User: The target is the MmyB-like transcription regulator ligand binding domain-containing protein.

Target sequence: MRTPREGRIGKRGDLPMAFQAGGQRPAPRPAPATPEAQAYLQDYTALLEAVPFPSLVVDHRWDVVLANGAFRTLFQGAGPHPTAMPDDNFLRFVLFHPDAATVLGEHESSWCLPMLAHFAATLERYGHDPGLQAVRRDIAQDPIMEAAYRQGLPHWIRAVGARAVEHDGAVRPLHHPDPRRGTTECRVVVETPASLQELGYTRLTLVLREPRRAAHRAPRARHTPAHLRVVPAAE

Starting minibinder: MASIEELEELFDNSEEAEGVNKYPDTSDEEALEFIRRVGSGEFDDLLSDPDLSESAREFLIVYRIIYDYLQSQAQ

This is the structural model for those sequences.
Amino acid sequence: MRTPREGRIGKRGDLPMAFQAGGQRPAPRPAPATPEAQAYLQDYTALLEAVPFPSLVVDHRWDVVLANGAFRTLFQGAGPHPTAMPDDNFLRFVLFHPDAATVLGEHESSWCLPMLAHFAATLERYGHDPGLQAVRRDIAQDPIMEAAYRQGLPHWIRAVGARAVEHDGAVRPLHHPDPRRGTTECRVVVETPASLQELGYTRLTLVLREPRRAAHRAPRARHTPAHLRVVPAAE
Amino acid sequence: MASIEELEELFDNSEEAEGVNKYPDTSDEEALEFIRRVGSGEFDDLLSDPDLSESAREFLIVYRIIYDYLQSQAQ
């Protein structure tokens, strides 16, 4: 029988503030939207809607500020959920929505684990943010997710390195609701212009890949679909 | 074959207070070797063992997920 080390856990508030490490930062607080910022976001919405791939703009909590038609199409099958709709908060969708795995291929390993790692880094930087704390509490309600967060992530991050907490460039499997696309992959592309960055936003696009012809590359050991148009085959 | 006691010692060594994610006694090489052992199926029979604690079961499940991620990245 094992004795958990609960006596050390979660008692941060019992310490005098003068003795606490000062490594946490205040959460970013977006400036109130100006008329110019609102006009920019309206124009940016038009740009986003012209993109043929699922695309979204999020804040540091993964609250969705903008999402285009291709994004709505990809997730159109998600049933109602009070806090985890994909066009409301994408982090909560990935971690908590019961329908997430119907769209997100290899859901636990290819989506949840990287999202948890990114979340852990975000929470470390902005530990007093109430939206992030709510996600942390909800993680604790799922024993597998809590074990992944507390015990798995340190080892996984060391095995993967700095890329563990970054989404840009990752290839992740999907199950697209359009049967002509079906089971495929996307490349996550982070592309954030300075004006969005100044508002505290990040833009992500899920560049949907055509199924890669297996004959052009070594067969994968897994059934994950192959890359699009990236010339790694030259190596 | 790996034992429940071995798993529970690894679990104890990996447990952290929030914000601290590494025990001094566990090297990166030991963690990677454990991931490989999980991926090889060494502990699969223990998942069916009714004496396996809930925490150890959760730990094995998590390390399998980590293994699956690493395999997907090896392409």
């Amino acid at each position: 029988m094992r004795t958990p080390r609960e006596g050390r856990i979660g008692k941060r508030g019992d310490l005098p503030m003068a003795f606490q490490a000062g490594g946490q930062r205040p959460a970013p607080r977006p400036a109130p939207a100006t008329p110019e910022a609102q006009a920019y976001l309206q124009d940016y919405t038009a740009l986003l809607e012209a993109v043929p791939f699922p695309s979204l703009v999020v804040d540091h909590r993964w609250d969705v500020v903008l999402a285009n038609g291709a994004f709505r199409t990809l997730f159109q099958g998600a049933g109602p959920h009070p806090t985890a709709m994909p066009d409301d908060n994408f982090l909560r969708f990935v971690l908590f929505h019961p329908d997430a795995a119907t769209v997100l291929g290899e859901h636990e390993s290819s989506w949840c684990l990287p999202m948890l790692a990114h979340f852990a880094a975000t929470l470390e930087r902005y530990g007093h943010d109430p939206g992030l704390q709510a996600v942390r509490r909800d993680i604790a309600q799922d024993p597998i997710m809590e074990a992944a967060y507390r015990q798995g992530l340190p080892h996984w991050i060391r095995a993967v390195g700095a890329r563990a907490v970054e989404h840009d460039g990752a290839v992740r499997p999907l199950h697209h609701p359009d049967p002509r696309r079906g089971t495929t992959e996307c490349r996550v592309v982070v592309e954030t212009p300075a004006s969005l960055q100044e508002l505290g936003y990040t833009r992500l696009t899920l560049v949907l890949r055509e199924p890669r012809r297996a004959a052009h590359r070594a067969p994968r050991a897994r059934h994950t679909p192959a890359h699009l148009r990236v010339v790694p085959a030259a190596e | 074959m790996a034992s429940i006691e071995e798993l529970e010692e690894l679990f104890d060594n990996s447990e952290e207070a929030e914000g601290v994610n590494k025990y001094p006694d566990t090297s990166d090489e030991e963690a990677l070797e454990f991931i490989r052992r999980v991926g090889s199926g060494e502990f699969d029979d223990l998942l069916s063992d009714p004496d396996l604690s809930e925490s150890a079961r959760e730990f094995l499940i998590v390390y399998r997920i980590i293994y699956d991620y690493l395999q997907s990245q090896a392409q």

Advisor: All structures and binding changes discussed here are computational predictions, not measurements.

User: The first variant combines Asn21Thr, Asp28Phe, Val62Tyr and Tyr63Gln. What do they replace, and what happens?

Advisor: Asn21 has no lasting target contact. Asp28 forms a salt bridge with target Arg158, Val62 rests on target Ala147 and Ala148, and Tyr63 packs against and hydrogen-bonds to target His155. The variant is less likely to bind, by the model, and has no reliable pose. Several interactions are disturbed together, so no single mutation can be blamed.

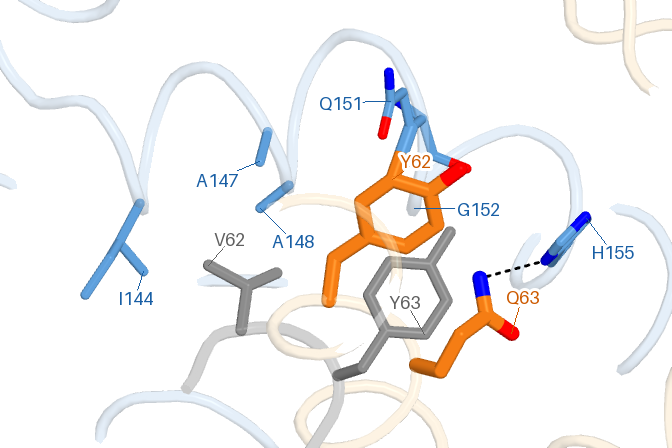
Val62Tyr and Tyr63Gln near target Ala147, Ala148 and His155, with old side chains gray, new ones orange and target residues blue. Here and below, any dashes link polar atoms that lie close in one sampled model; some don't hold up in repeat predictions, and the text doesn't count them.

User: What about Lys22Gln, in a binder loop that grazes target Arg158?

Advisor: Predicted binding is essentially unchanged. The pose shifts and the glutamine makes no regular contact, suggesting that the lysine contributes little. The starting design remains the baseline.

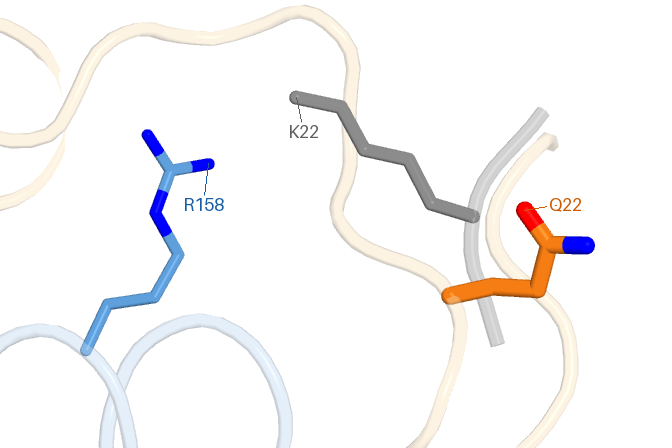
Lys22Gln beside target Arg158.

User: Ser72, on the binder's fourth helix, skims target Glu106 and Ser110. How does Ser72Met fare?

Advisor: The calculation has no clear preference. The longer methionine lies against Glu106, and a shift brings binder Tyr23 onto target Ile157, but the added contact is not enough to change the baseline.

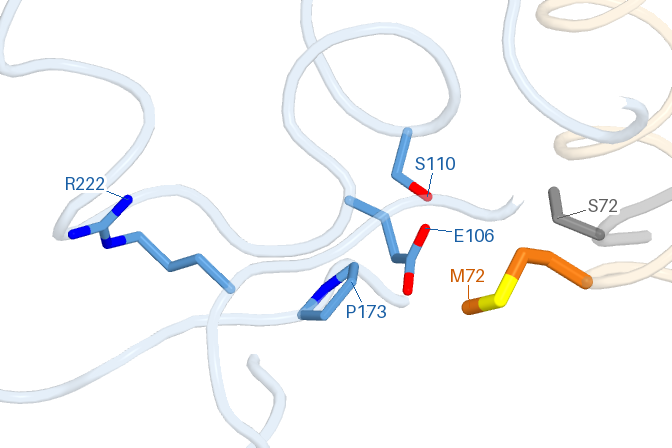
Ser72Met with target Glu106 and Ser110.

User: On the same helix, Ile66 sits against target Gly152 and Trp156. What does Ile66Val do?

Advisor: It is predicted to impair binding, and the model cannot place the binder with confidence. Glycine has no side chain, so it probably leaves a hollow beside the tryptophan that isoleucine fills and valine, one carbon smaller, does not.

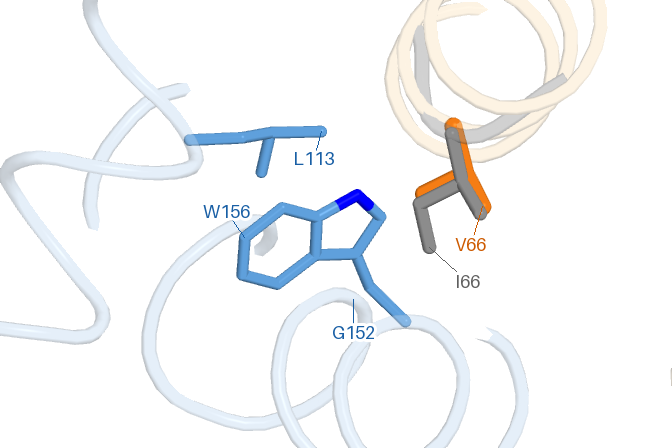
Ile66Val with target Leu113, Gly152 and Trp156.

User: And Glu18Ser, where the first helix brushes target Arg150?

Advisor: Expected affinity stays about level, so the baseline stands. Serine also only brushes Arg150. The binder moves, and the backbone at its Pro24 and Thr26 hydrogen-bonds to target Arg158, without evident benefit.

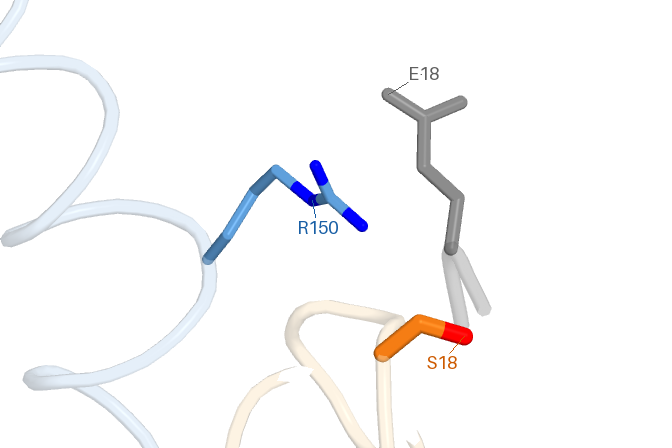
Glu18Ser near target Arg150, with the old binder overlaid on the new pose.

User: What if Ile66Lys changes the residue facing target Gly152 and Trp156?

Advisor: This variant is expected to be a weaker binder, with no dependable pose. Burying a charge on that nonpolar patch would be costly. Together with valine, it suggests the site needs both hydrophobicity and the right size.

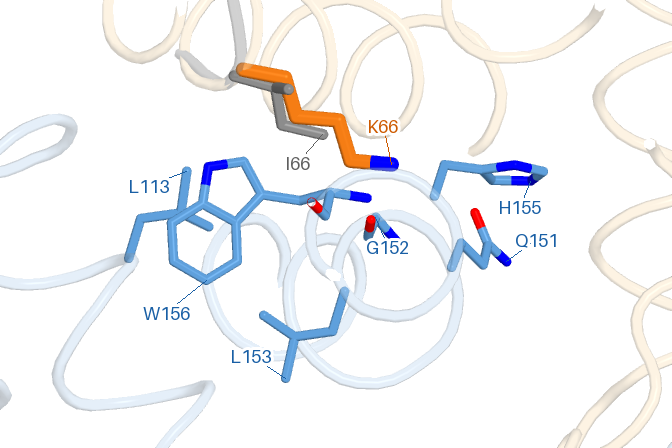
Ile66Lys near target Leu113, Gly152 and Trp156, with the variant overlaid on the earlier pose.

User: Next come Glu8Asp, Asp28Val, Val62Asp and Gln75Arg together.

Advisor: Glu8 and Gln75 have no stable contacts, whereas Asp28 pairs with target Arg158 and Val62 covers target Ala147 and Ala148. The combination is disfavored by the calculation, and its placement is uncertain. Removing the salt bridge and putting a charge against the alanines are both plausible causes.

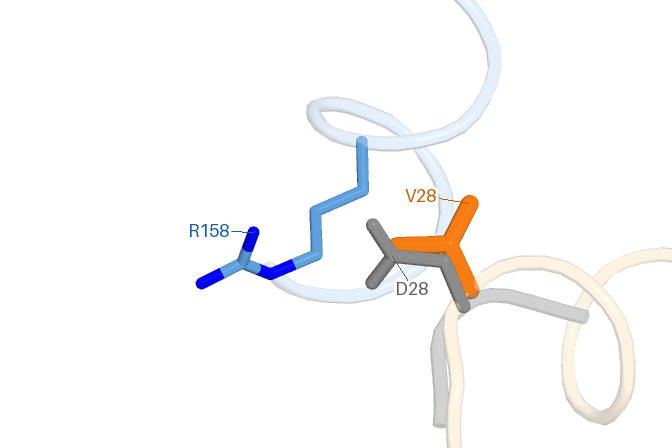
Asp28Val beside target Arg158, with the variant overlaid on the earlier pose.

User: Binder Thr26 is a loop residue with no consistent target contact. What does Thr26Ile do?

Advisor: It is predicted to improve binding and becomes the baseline. The isoleucine lightly touches target His155. As the pose adjusts, binder Tyr23 settles on target Gln151, while binder Phe11 and Leu32 lose their packing on target Gln151 and Ala159, respectively. A more hydrophobic residue may seat the loop better, though such a faint contact is an incomplete explanation.

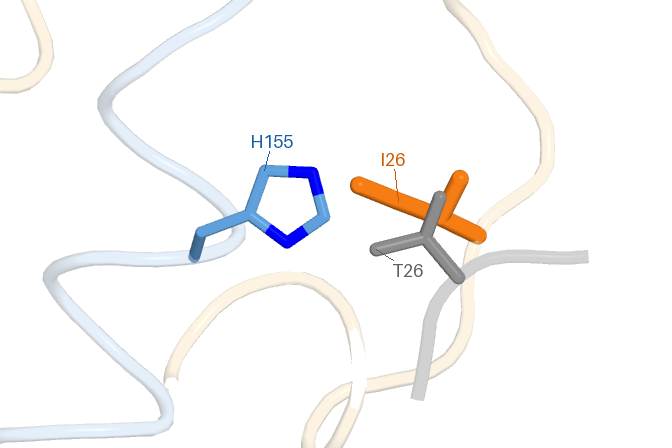
Thr26Ile beside target His155.

User: Leu32, in the second helix, now only grazes target Ala159. What about Leu32Pro?

Advisor: This one is more likely to bind, by the model, and joins Ile26 in the baseline. Proline holds no contact itself, but hydrogen bonds appear elsewhere: binder Asn21 to target Gln151, binder Tyr63 to the Gln151 backbone, and the binder's Ile26 backbone to target His155. Proline restricts the backbone, so it may act indirectly by repositioning the preceding loop.

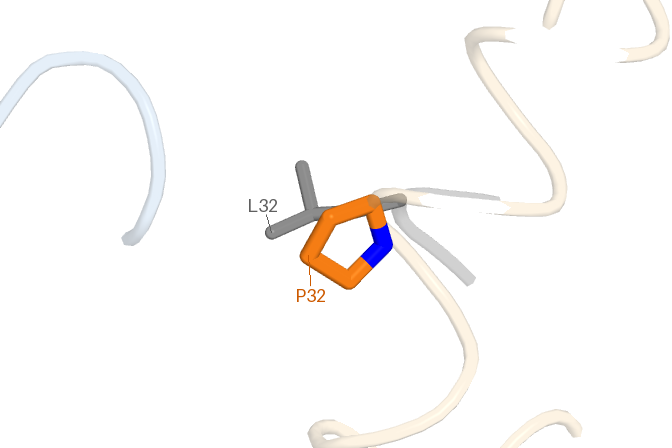
Leu32Pro, with the old binder overlaid on the new pose and no target residue close enough to draw.

User: How does Asn21Gln fare, given that hydrogen bond to target Gln151?

Advisor: It makes little difference to predicted binding and is not kept. The pose shifts and the longer amide loses the bond, which therefore seems dispensable.

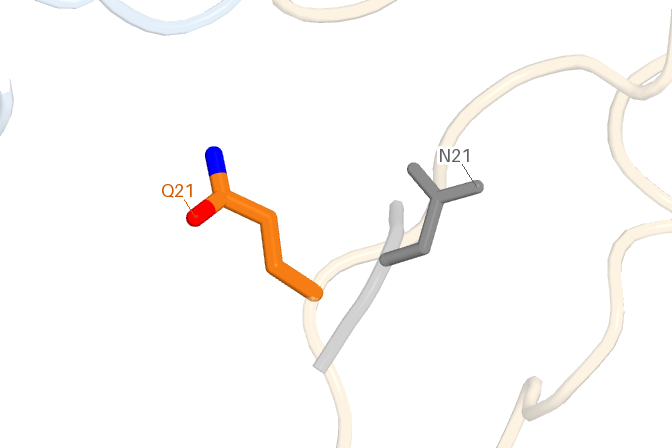
Asn21Gln, with the old binder overlaid on the new pose and no target residue within drawing range.

User: Binder Phe11 no longer has a steady partner on the target. What about Phe11Tyr?

Advisor: The calculation rates it about equal to the baseline, which stays. Despite a shift in pose, tyrosine finds no partner either, so its hydroxyl apparently adds little.

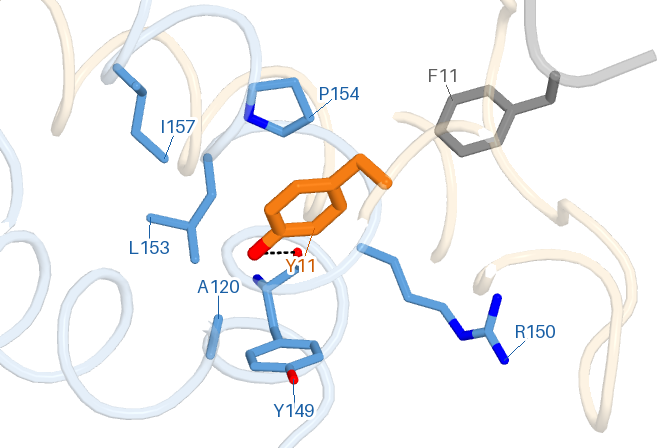
Phe11Tyr near target Tyr149, Arg150 and Pro154, with the old binder overlaid on the new pose.

User: What happens with Glu15Asn, Ala17Arg, Ala31Leu and Val62Leu?

Advisor: In the baseline, Glu15 forms a salt bridge with target Arg5, Ala17 has no regular contact, Ala31 lies against target His155, and Val62 sits on target Ala147 and Ala148. The set is expected to reduce affinity sharply. The salt bridge disappears, Leu31 moves to target Arg158, and Leu62 to target Gly152 and His155. The binder's Ile26 backbone bond switches from His155 to Arg158. The bulkier leucines may push the binder out of register, though neither is tested alone.

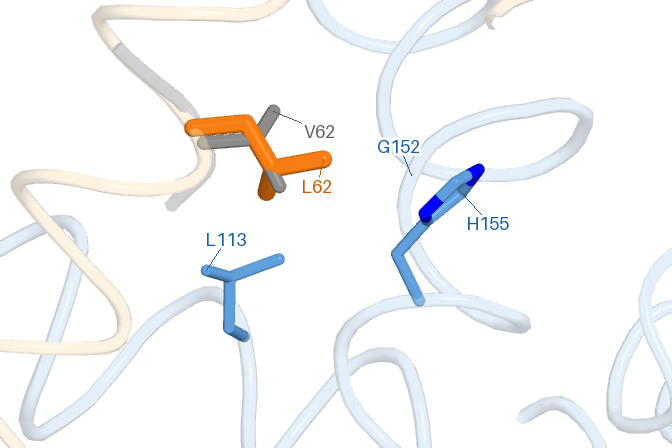
Val62Leu with target Leu113, Gly152 and His155, with the old binder overlaid on the new pose.

User: Glu58, on the fourth helix, rests on target Pro143 and Ile144. What does Glu58Ala do?

Advisor: It is predicted to leave binding much the same and is not adopted. Alanine keeps both contacts, so the charge seems unnecessary on this nonpolar surface. Binder Glu54 reaches Pro143 and binder Val62 reaches Ile144, while binder Asn21 loses its hydrogen bond.

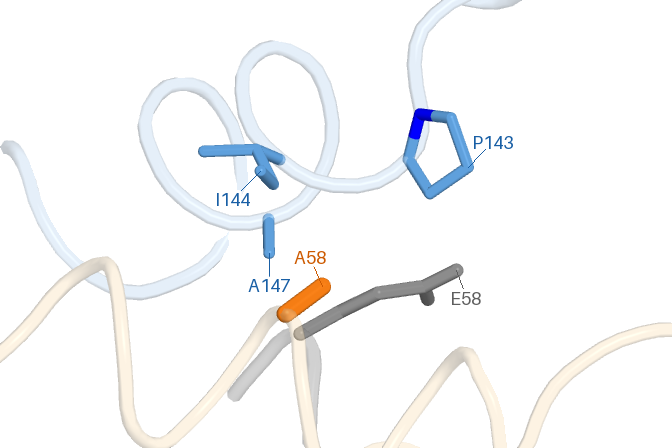
Glu58Ala with target Pro143, Ile144 and Ala147.

User: And Glu15Asp, Ala31Thr, Ile66Trp and Ser72Pro together?

Advisor: Glu15 pairs with target Arg5, Ala31 meets target His155, Ile66 contacts target Gly152 and Trp156, and Ser72 skims target Glu106 and Ser110. The variant is expected to be a much weaker binder, and no convincing pose emerges. Tryptophan may overfill the space at 66 and proline may distort the end of the helix, but their effects cannot be separated from the others.

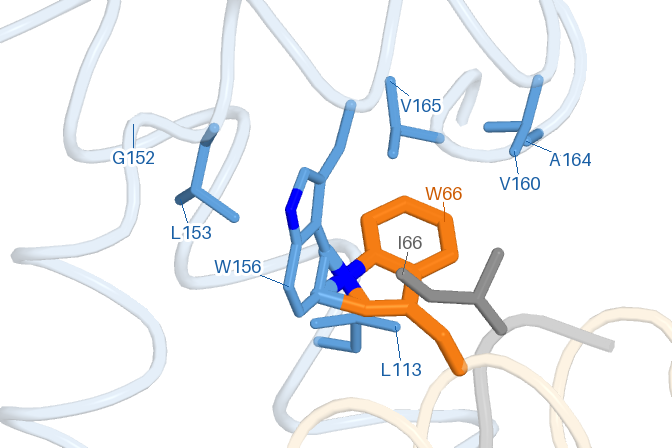
Ile66Trp with target Leu113, Gly152 and Trp156.

User: Binder Tyr63 packs on target His155 and hydrogen-bonds to it and to the target's Gln151 backbone. What about Tyr63Gln alone?

Advisor: The calculation disfavors it. Glutamine hydrogen-bonds to Gln151 but gives up His155, as does the side chain of binder Ile26. Binder Phe59 gains contact with Gln151, which does not compensate. The site probably needs tyrosine's pairing of a flat ring with a hydroxyl.

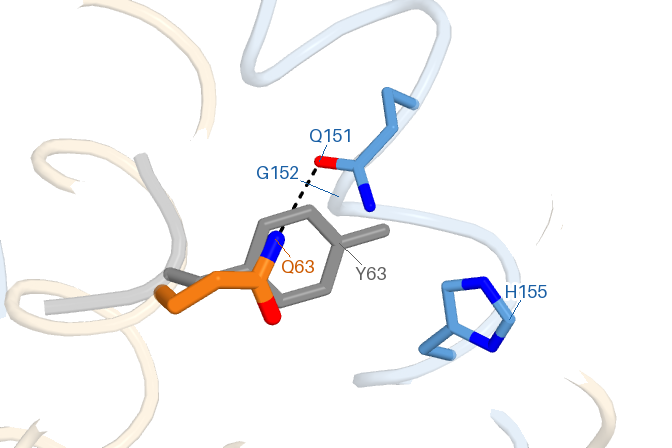
Tyr63Gln with target Gln151, Gly152 and His155.

User: What about Glu15Asp, Ile26Leu, Ala31Leu and Arg64Lys?

Advisor: Glu15 has its salt bridge to target Arg5, Ile26 and Ala31 both lie against target His155, and Arg64 has no persistent contact. This variant is less likely to bind, by the model. Asp15 loses the bridge, the backbone bond at 26 moves to target Arg158, and Leu31 spans His155 and Arg158. Binder Tyr63 also loses its bond to target Gln151. The loop slips as in the earlier Ala31Leu variant, hinting that 31 should stay small, although both variants also change Glu15.

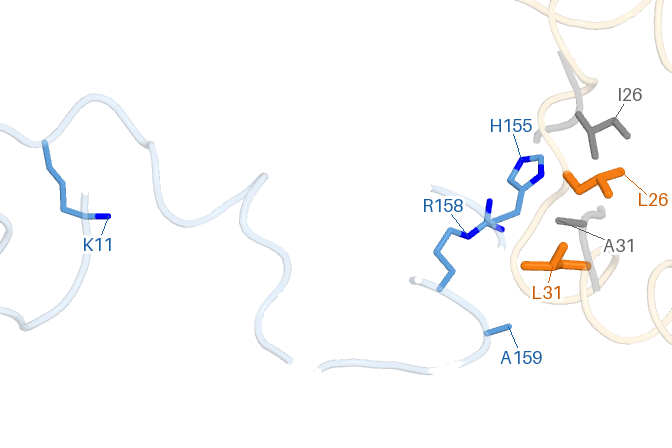
Ile26Leu and Ala31Leu with target His155, Arg158 and Ala159.

User: How do Leu10Phe, Phe11Tyr, Glu58Ala and Asp68Lys fare together?

Advisor: Leu10 and Phe11 have no steady contacts, Glu58 rests on target Pro143 and Ile144, and Asp68 grazes target Ser109. The combination is expected to enhance affinity, and all four enter the baseline. Each position keeps its contact pattern, while binder Glu54 gains Pro143 and binder Val62 gains Ile144. Those gains also appear with Glu58Ala alone, which is neutral, as is Phe11Tyr. The contacts therefore do not explain the result, and no one mutation earns the credit.

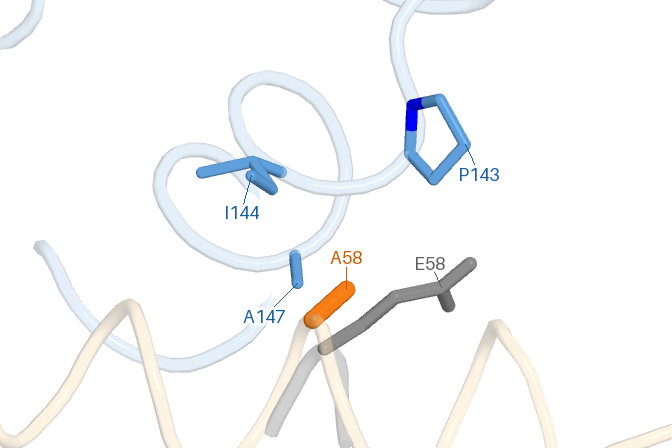
Glu58Ala, from the combined variant, with target Pro143, Ile144 and Ala147.

User: Binder Asp28 lies against target Arg158 and forms a salt bridge with it. What does Asp28Pro do?

Advisor: It is predicted to impair binding, so Asp28 stays. Proline still touches Arg158 but cannot pair with its charge, and binder Tyr63 loses its bond to the target's Gln151 backbone. The salt bridge probably helps anchor the loop, consistent with the variants containing phenylalanine or valine here.

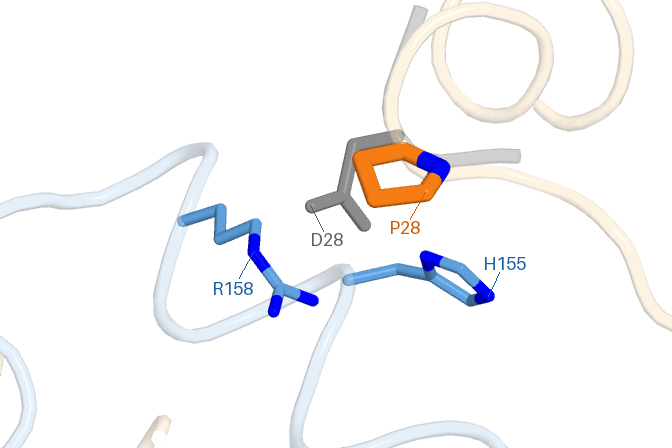
Asp28Pro with target His155 and Arg158.

User: Which design is best overall?

Advisor: The one carrying Leu10Phe, Phe11Tyr, Thr26Ile, Leu32Pro, Glu58Ala and Asp68Lys. It is expected to be a far stronger binder than the start, and its interface is confidently modelled.

Final sequence: MASIEELEEFYDNSEEAEGVNKYPDISDEEAPEFIRRVGSGEFDDLLSDPDLSESARAFLIVYRIIYKYLQSQAQ

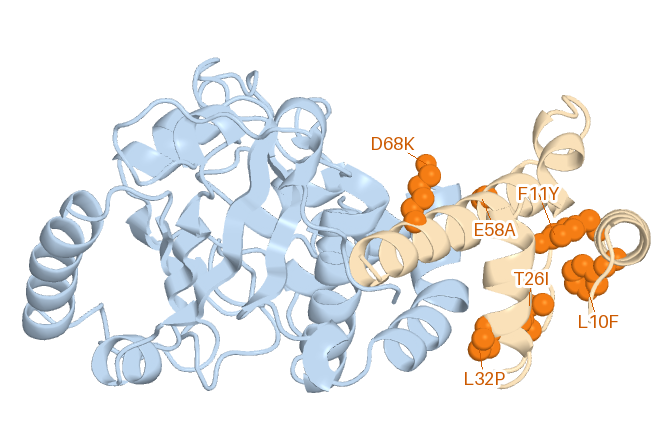
The final complex, with the target pale blue, the binder pale orange and side chains that differ from the start as orange spheres.

User: What does this target want from a binder?

Advisor: The predictions favor a largely hydrophobic helix face laid across the target's helices. Binder Ala58, Ile61 and Val62 cover the target patch of Pro143, Ile144, Ala147 and Ala148. Binder Ile65, Tyr69 and Leu70 extend the interface over target Ser109, Leu113, Trp156, Ala159 and Val160, though these three are never varied. The clearest preferences are isoleucine at binder position 66, against target Gly152 and Trp156, tyrosine at 63 for target His155 and Gln151, and aspartate at 28 for target Arg158. The model also favors Ile26 beside His155 and proline at 32, which may shape the binder's loop.

The predictions argue against shrinking or charging position 66, removing the ring at 63, or losing the acid at 28. More tentatively, since the evidence comes from combined mutations, they discourage extra bulk at 31, 62 and 66, charge at 62, and replacing binder Glu15.